The starting design is a 70-residue minibinder with two main helices, and it has no well-defined position on its target, a RuvA-type Holliday junction helicase domain protein from a Gammaproteobacteria bacterium.

Target sequence: MISRLQGKLLSRDAACVEVETSGGVVYEVEVPITVLQGLPSPGGSVELRTLQVVTESSIALYGFSSAHERLLFQRLLTATGVGAKLALAMMSTYSVERLARP

Starting binder: SPLVRLDLLVLLIIEAYIRALARLGRSGRMPPAKAARLVRRFSRAARKNRRRYERRYRRALRRGESPLAQ

Computed backbone of the complex, before any changes:
């Protein structure tokens, strides 16, 4: 179970990032916009709290800046009709909405 | 209660997403029929989460707890 990644940020493409660990393994990680906005330039150091989500058709890794954000994501996954991609979209949308409100 | 606060946050997140979908439908950035279908789908999810939140909130009050305190 991959729960934390620490390494260098190799690339970022929309909400998907690549993290190279010290062992040379590169992980593709999907992140909400708030996490993406807080990441360094490529080449910089990054630490993410991760959650591995396995379905019948896919295996994906999702990353967050804190354990609290990961827990929130996990709880959203328990909502009827909410899968991993949608949960990320909801978290990203909520963060933007919160910043726009006084 | 940490569980009550978490349930509230989940509800607020779902409701924010519903508002965003409605805006996309009104602006034409998403086909209005698609936006309406998604709004209906997630409104059902929001109602279920609201009932869960309300039940846990009331239970915390009956136990003499502060529902929204950590």
């Amino acid at each position: 179970m991959i729960s934390r990644l620490q390494g260098k940020l190799l690339s970022r493409d929309a909400a998907c990032v690549e993290v190279e660990t010290s062992g040379g393994v590169v992980y593709e990680v999907e992140v909400p916009i708030t996490v993406l906005q807080g990441l360094p330039s490529p080449g910089g150091s990054v630490e993410l709290r991760t959650l591995q989500v396995v379905t019948e058709s896919s295996i994906a890794l999702y990353g967050f800046s804190s354990a609290h954000e990961r827990l929130l994501f996990q709880r959203l996954l328990t909502a009827t009709g909410v899968g991993a991609k949608l949960a990320l979209a909801m978290m990203s949308t909520y963060s933007v909405e919160r910043l726009a409100r006084p | 209660s940490p569980l009550v606060r978490l349930d509230l946050l989940v509800l607020l997140i779902i409701e924010a997403y519903i508002r965003a979908l409605a805006r996309l439908g009104r602006s034409g950035r998403m086909p209005p029929a698609k936006a309406a279908r998604l709004v209906r789908r997630f409104s059902r999810a929001a109602r279920k989460n609201r009932r869960r939140y309300e039940r846990r909130y009331r239970r915390a009050l009956r136990r003499g707890e502060s529902p929204l305190a950590q």

All structures and binding effects here are model predictions, so experiments might show something different.

## Step 1: I13A+R41K

The binder's Ile13 (first helix) and Arg41 (second helix) have no established partners. How should I13A+R41K rank against the running best, the starting design?

About level in predicted binding. The smaller alanine and the still positive lysine leave the pose unresolved, and neither is kept.

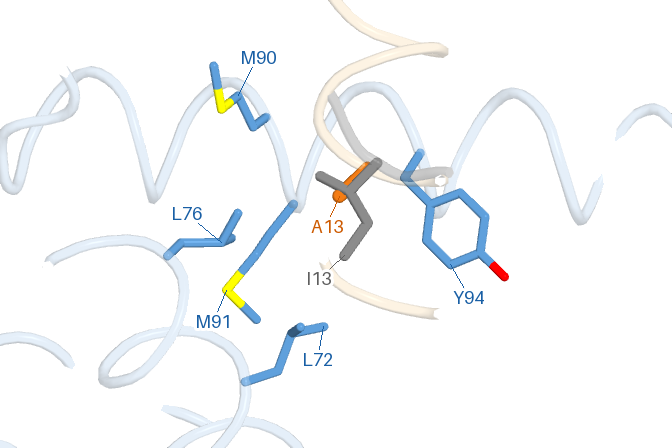
I13A near the target's Leu76, Met90 and Tyr94, with the old side chain gray, the new one orange and target residues blue. In every panel, a dashed line is a polar contact in that particular model; a bond that most other predictions lack is treated as absent in the text.

## Step 2: D7V+I13F

Asp7 and Ile13, on the binder's first helix, lack defined contacts. Is D7V+I13F deleterious to binding?

Yes, it is predicted to be. The pair removes a charge and adds an aromatic ring, but without a reliable pose the cause is unclear.

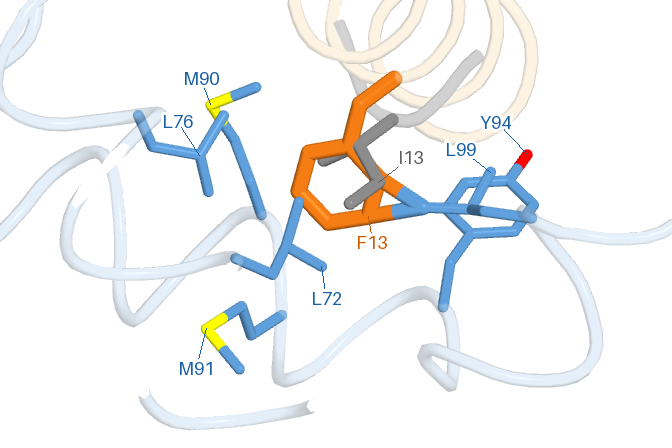
I13F near the target's Leu76, Met90 and Tyr94.

## Step 3: I14V+R23G

The binder's Ile14 and Arg23, also on the first helix, have no known partners yet. Good or bad for binding: I14V+R23G?

Neither, as modelled. Both side chains shrink, the placement remains uncertain, and the starting design stays.

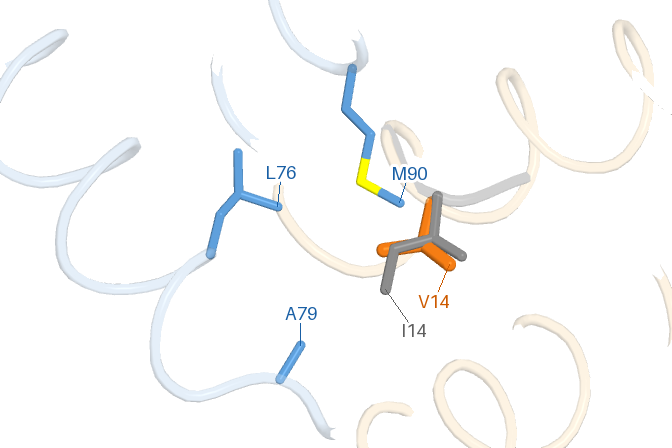
I14V near the target's Leu76, Ala79 and Met90.

## Step 4: L9A

No contacts can be assigned to the binder's first-helix Leu9. Does L9A strengthen, weaken or preserve binding?

It roughly preserves it, by this estimate, and is not adopted. With neither version docked convincingly, this says little about the leucine's value.

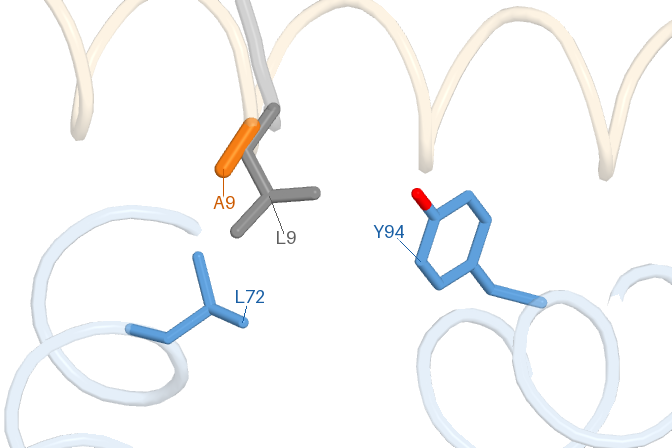
L9A near the target's Leu72 and Tyr94.

## Step 5: V10A+I13V

The binder's Val10 and Ile13 sit a helical turn apart, without settled contacts. Is binding worse or better with V10A+I13V?

Better, the prediction says, and this becomes the running best. A clear pose emerges: Val13 rests against the target's Leu76, Met90 and Tyr94, while Ala10 grazes Leu72, Arg75 and Leu76. Smaller side chains may let the helix sit closer, though neither mutation can be credited alone.

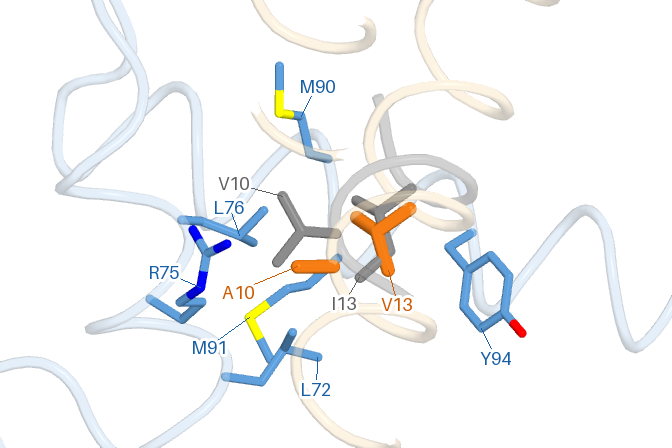
V10A+I13V beside the target's Leu72, Arg75, Leu76, Met90 and Tyr94.

## Step 6: V13L+A16P

The binder's Val13 contacts the target's Leu76, Met90 and Tyr94, and Ala16 also meets Tyr94. Where should V13L+A16P rank against the running best?

Far below it in predicted binding. The pose dissolves. Leucine may crowd the site, proline may disrupt the helix, or both.

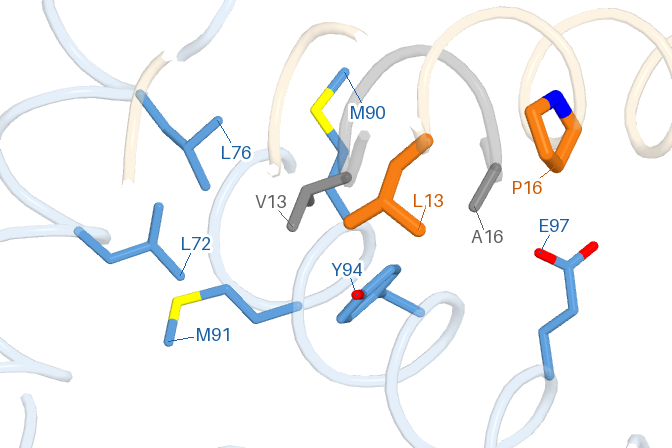
V13L+A16P, laid onto the earlier pose, near the target's Leu76, Met90 and Tyr94.

## Step 7: D7Q+L9I

The binder's Asp7 forms a salt bridge with the target's Arg75, and Leu9 lies against Leu72 and Tyr94. Is D7Q+L9I deleterious?

Yes, in the model, and the placement becomes uncertain. Neutral glutamine cannot form that salt bridge, and isoleucine branches closer to the backbone than leucine. Either could matter.

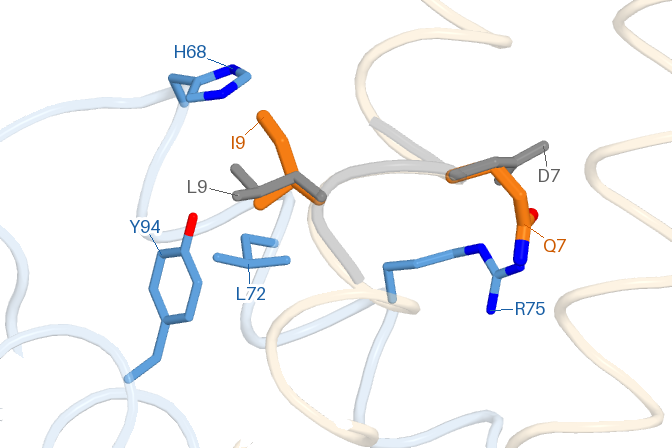
D7Q+L9I, laid onto the earlier pose, near the target's Leu72, Arg75 and Tyr94.

## Step 8: L12R

Leu12, on the binder's first helix, leans on the target's Tyr94. Good or bad for binding: L12R?

Good, as computed, and it joins the running best. Arg12 only brushes Tyr94, so contacts do not explain the gain. A charged side chain may suit a partly exposed position.

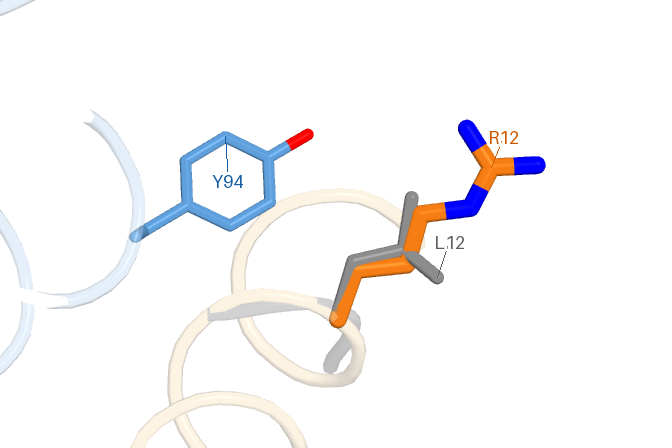
L12R beside the target's Tyr94.

## Step 9: L3E+N49E

The binder's Leu3 has no lasting contact, and Asn49, on the second helix, just reaches the target's Ala79. Does L3E+N49E strengthen, weaken or preserve binding?

It strengthens it greatly, by this estimate, and both mutations carry forward. Glu49 forms a salt bridge with the target's Arg75 and sits against Ala79, while the binder's Ala10 now presses on Arg75. Glu3 finds no regular partner. The new charge pair is a plausible cause, but it is not tested alone.

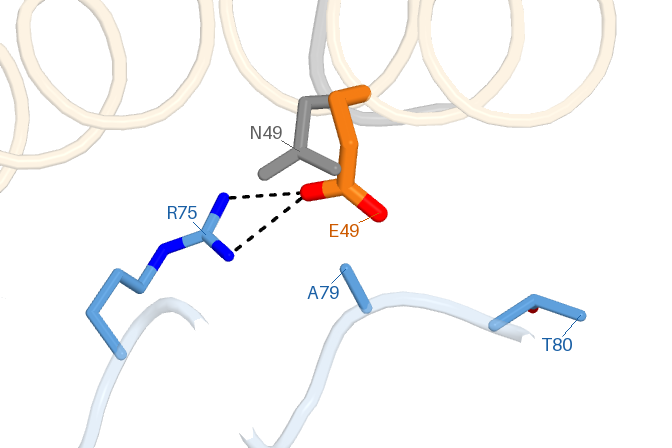
N49E beside the target's Arg75, Ala79 and Thr80.

## Step 10: R52Y

The binder's second-helix Arg52 hydrogen-bonds to the target's Thr78 and lies against Arg75 despite their like charges. Is binding worse or better with R52Y?

Neither; it is predicted to be about unchanged, and Arg52 stays. Tyrosine still contacts Arg75, and relief from repulsion may offset the lost hydrogen bond.

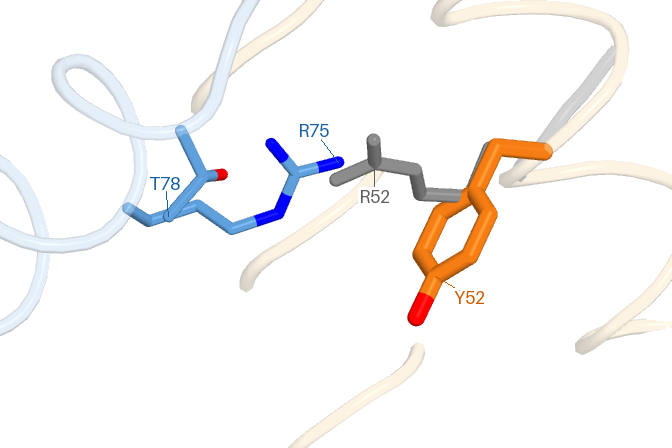
R52Y beside the target's Arg75 and Thr78.

## Step 11: A16E+E49K

The binder's Ala16 touches the target's Tyr94, while Glu49 pairs with Arg75 and contacts Ala79. How should A16E+E49K rank against the running best?

Far below it in modelled binding. Glu16 keeps the Tyr94 contact but nears the target's Glu97, which loses its salt bridge to the binder's Arg19. Lys49 hydrogen-bonds to Thr78 and the Arg75 backbone, yet sets one positive charge beside another. The binder's Arg52 loses its hold on those two residues, although Glu3 now pairs with Arg75. Repulsion at both sites probably outweighs the new bonds.

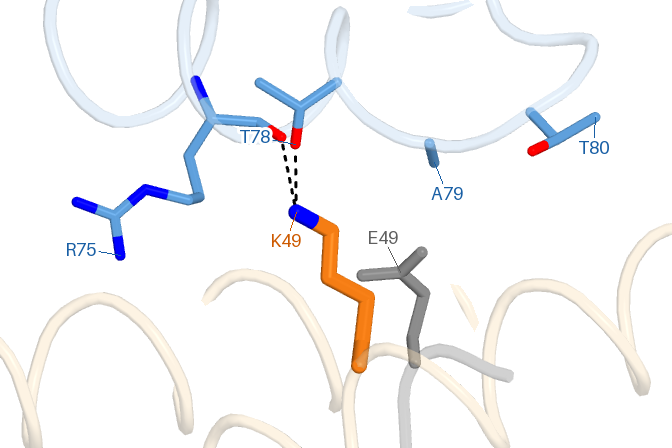
E49K beside the target's Arg75, Thr78 and Ala79.

## Step 12: E49V+R56W

On the binder's second helix, Glu49 pairs with the target's Arg75 and meets Ala79, while Arg56 sits near Arg75's like charge. Is E49V+R56W deleterious?

Yes, severely so in the prediction, with no dependable pose left. Losing the salt bridge may outweigh any relief from repulsion, though the bulky tryptophan could also contribute.

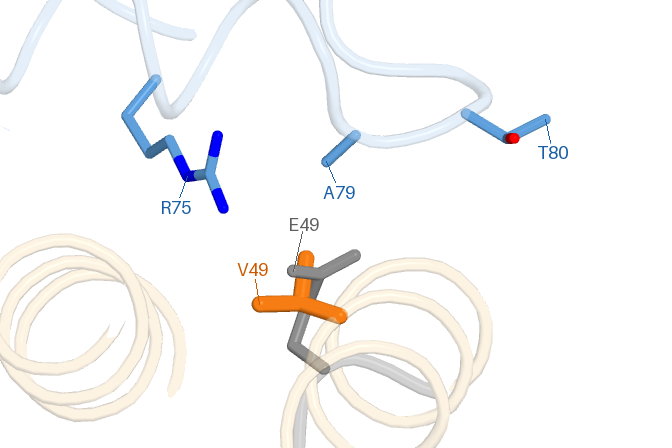
E49V near the target's Arg75, Ala79 and Thr80.

## Step 13: A10D+V13F

The binder's Ala10 rests on the target's Arg75, and Val13 nestles among Leu72, Leu76, Met90 and Tyr94. Good or bad for binding: A10D+V13F?

Very bad, as modelled, and the pose is lost. Aspartate might seem to suit Arg75, but both mutations add bulk where space appears tight, and a partly buried charge can be costly.

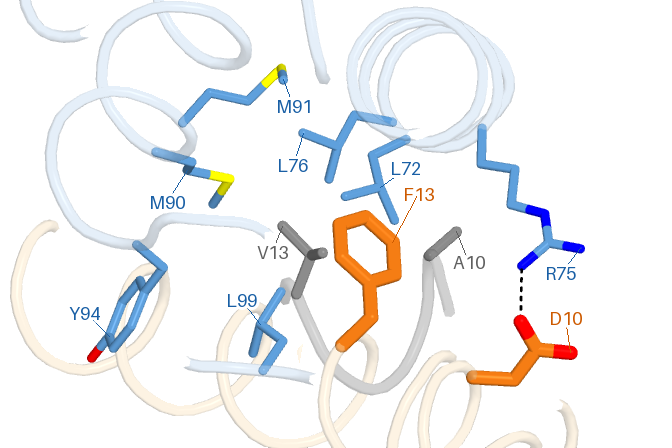
A10D+V13F near the target's Leu72, Arg75, Leu76, Met90 and Tyr94.

## Step 14: L9F

The binder's Leu9 lies against the target's Leu72 and Tyr94. Does L9F strengthen, weaken or preserve binding?

It weakens it, by this estimate. Phenylalanine touches the same residues, so the contacts offer no explanation. Its flat, rigid ring may fit less well.

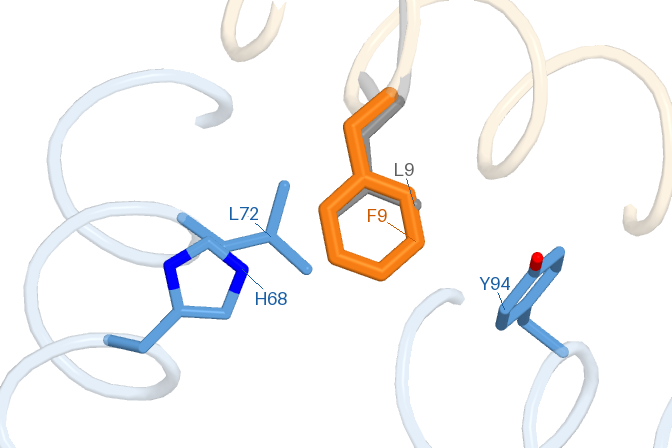
L9F beside the target's His68, Leu72 and Tyr94.

## Step 15: A16Y+R41N

The binder's Ala16 meets the target's Tyr94, and Arg41 hydrogen-bonds to the backbone of Gly81 in a target loop. Is binding worse or better with A16Y+R41N?

Worse, according to the prediction. Tyr16 still meets Tyr94, but the shorter Asn41 has no lasting contact. The binder's Arg19 also loses its salt bridge to the target's Glu97, perhaps displaced by the new ring. A hydrogen bond gained between the binder's Lys48 and the target's Thr80 apparently does not compensate.

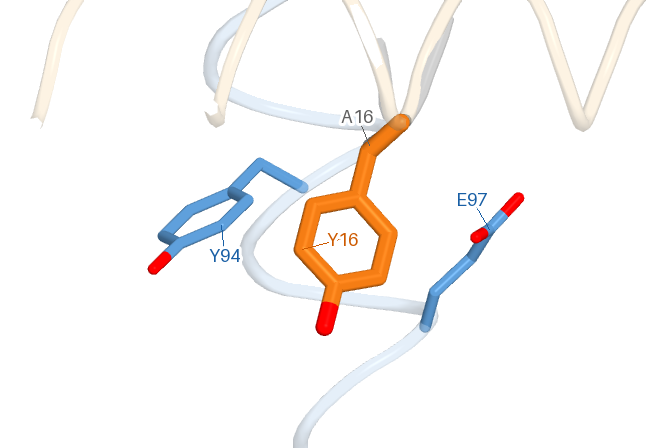
A16Y beside the target's Tyr94 and Glu97.

## Step 16: K48Q+R52Q

The binder's Lys48 skims the target's Thr80, while Arg52 bonds to Thr78 and lies against the like-charged Arg75. Where should K48Q+R52Q rank against the running best?

About level in predicted binding, so neither mutation is kept. Gln48 hydrogen-bonds to Thr80, while Gln52 gives up Thr78 and only grazes Arg75. Gains and losses may cancel.

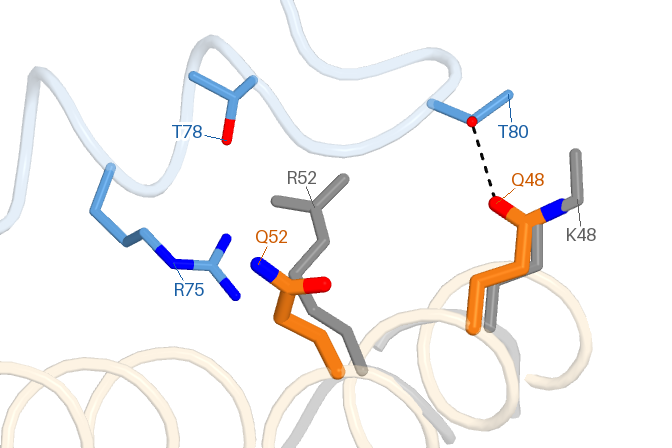
K48Q+R52Q beside the target's Arg75, Thr78 and Thr80.

## The final design and the target's preferences

The overall best comes from step 9 and carries L3E+V10A+L12R+I13V+N49E. It has a confidently modelled interface and far better predicted binding than the start.

Final binder: SPEVRLDLLALRVIEAYIRALARLGRSGRMPPAKAARLVRRFSRAARKERRRYERRYRRALRRGESPLAQ

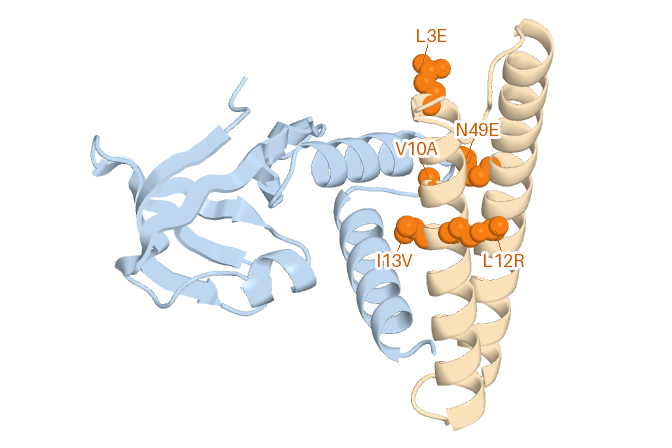
The whole final complex, with the target pale blue, the binder pale orange and side chains that differ from the start as orange spheres.

The predictions favor a close hydrophobic fit over the target's Leu71, Leu72, Leu76, Leu86, Met90 and Tyr94. The binder covers this patch with Leu6, Leu9, Val13, Ile14, Tyr17 and Phe42. Small side chains appear to suit binder positions 10, 13 and 16, although the evidence comes from paired mutations. Tested singly, leucine beats phenylalanine at 9, and arginine beats leucine at 12.

Around that core, the predictions favor complementary charges. The binder's Asp7 and Glu49 pair with the target's Arg75, Arg19 and Arg23 pair with Glu97, and the long Arg41 reaches the Gly81 backbone. Binder positions 48 and 52 seem more tolerant. The changes to avoid, by these predictions, are added bulk at 10, 13 or 16, proline within the first helix, an acid at 16 near the target's Glu97, and loss of the acids facing Arg75.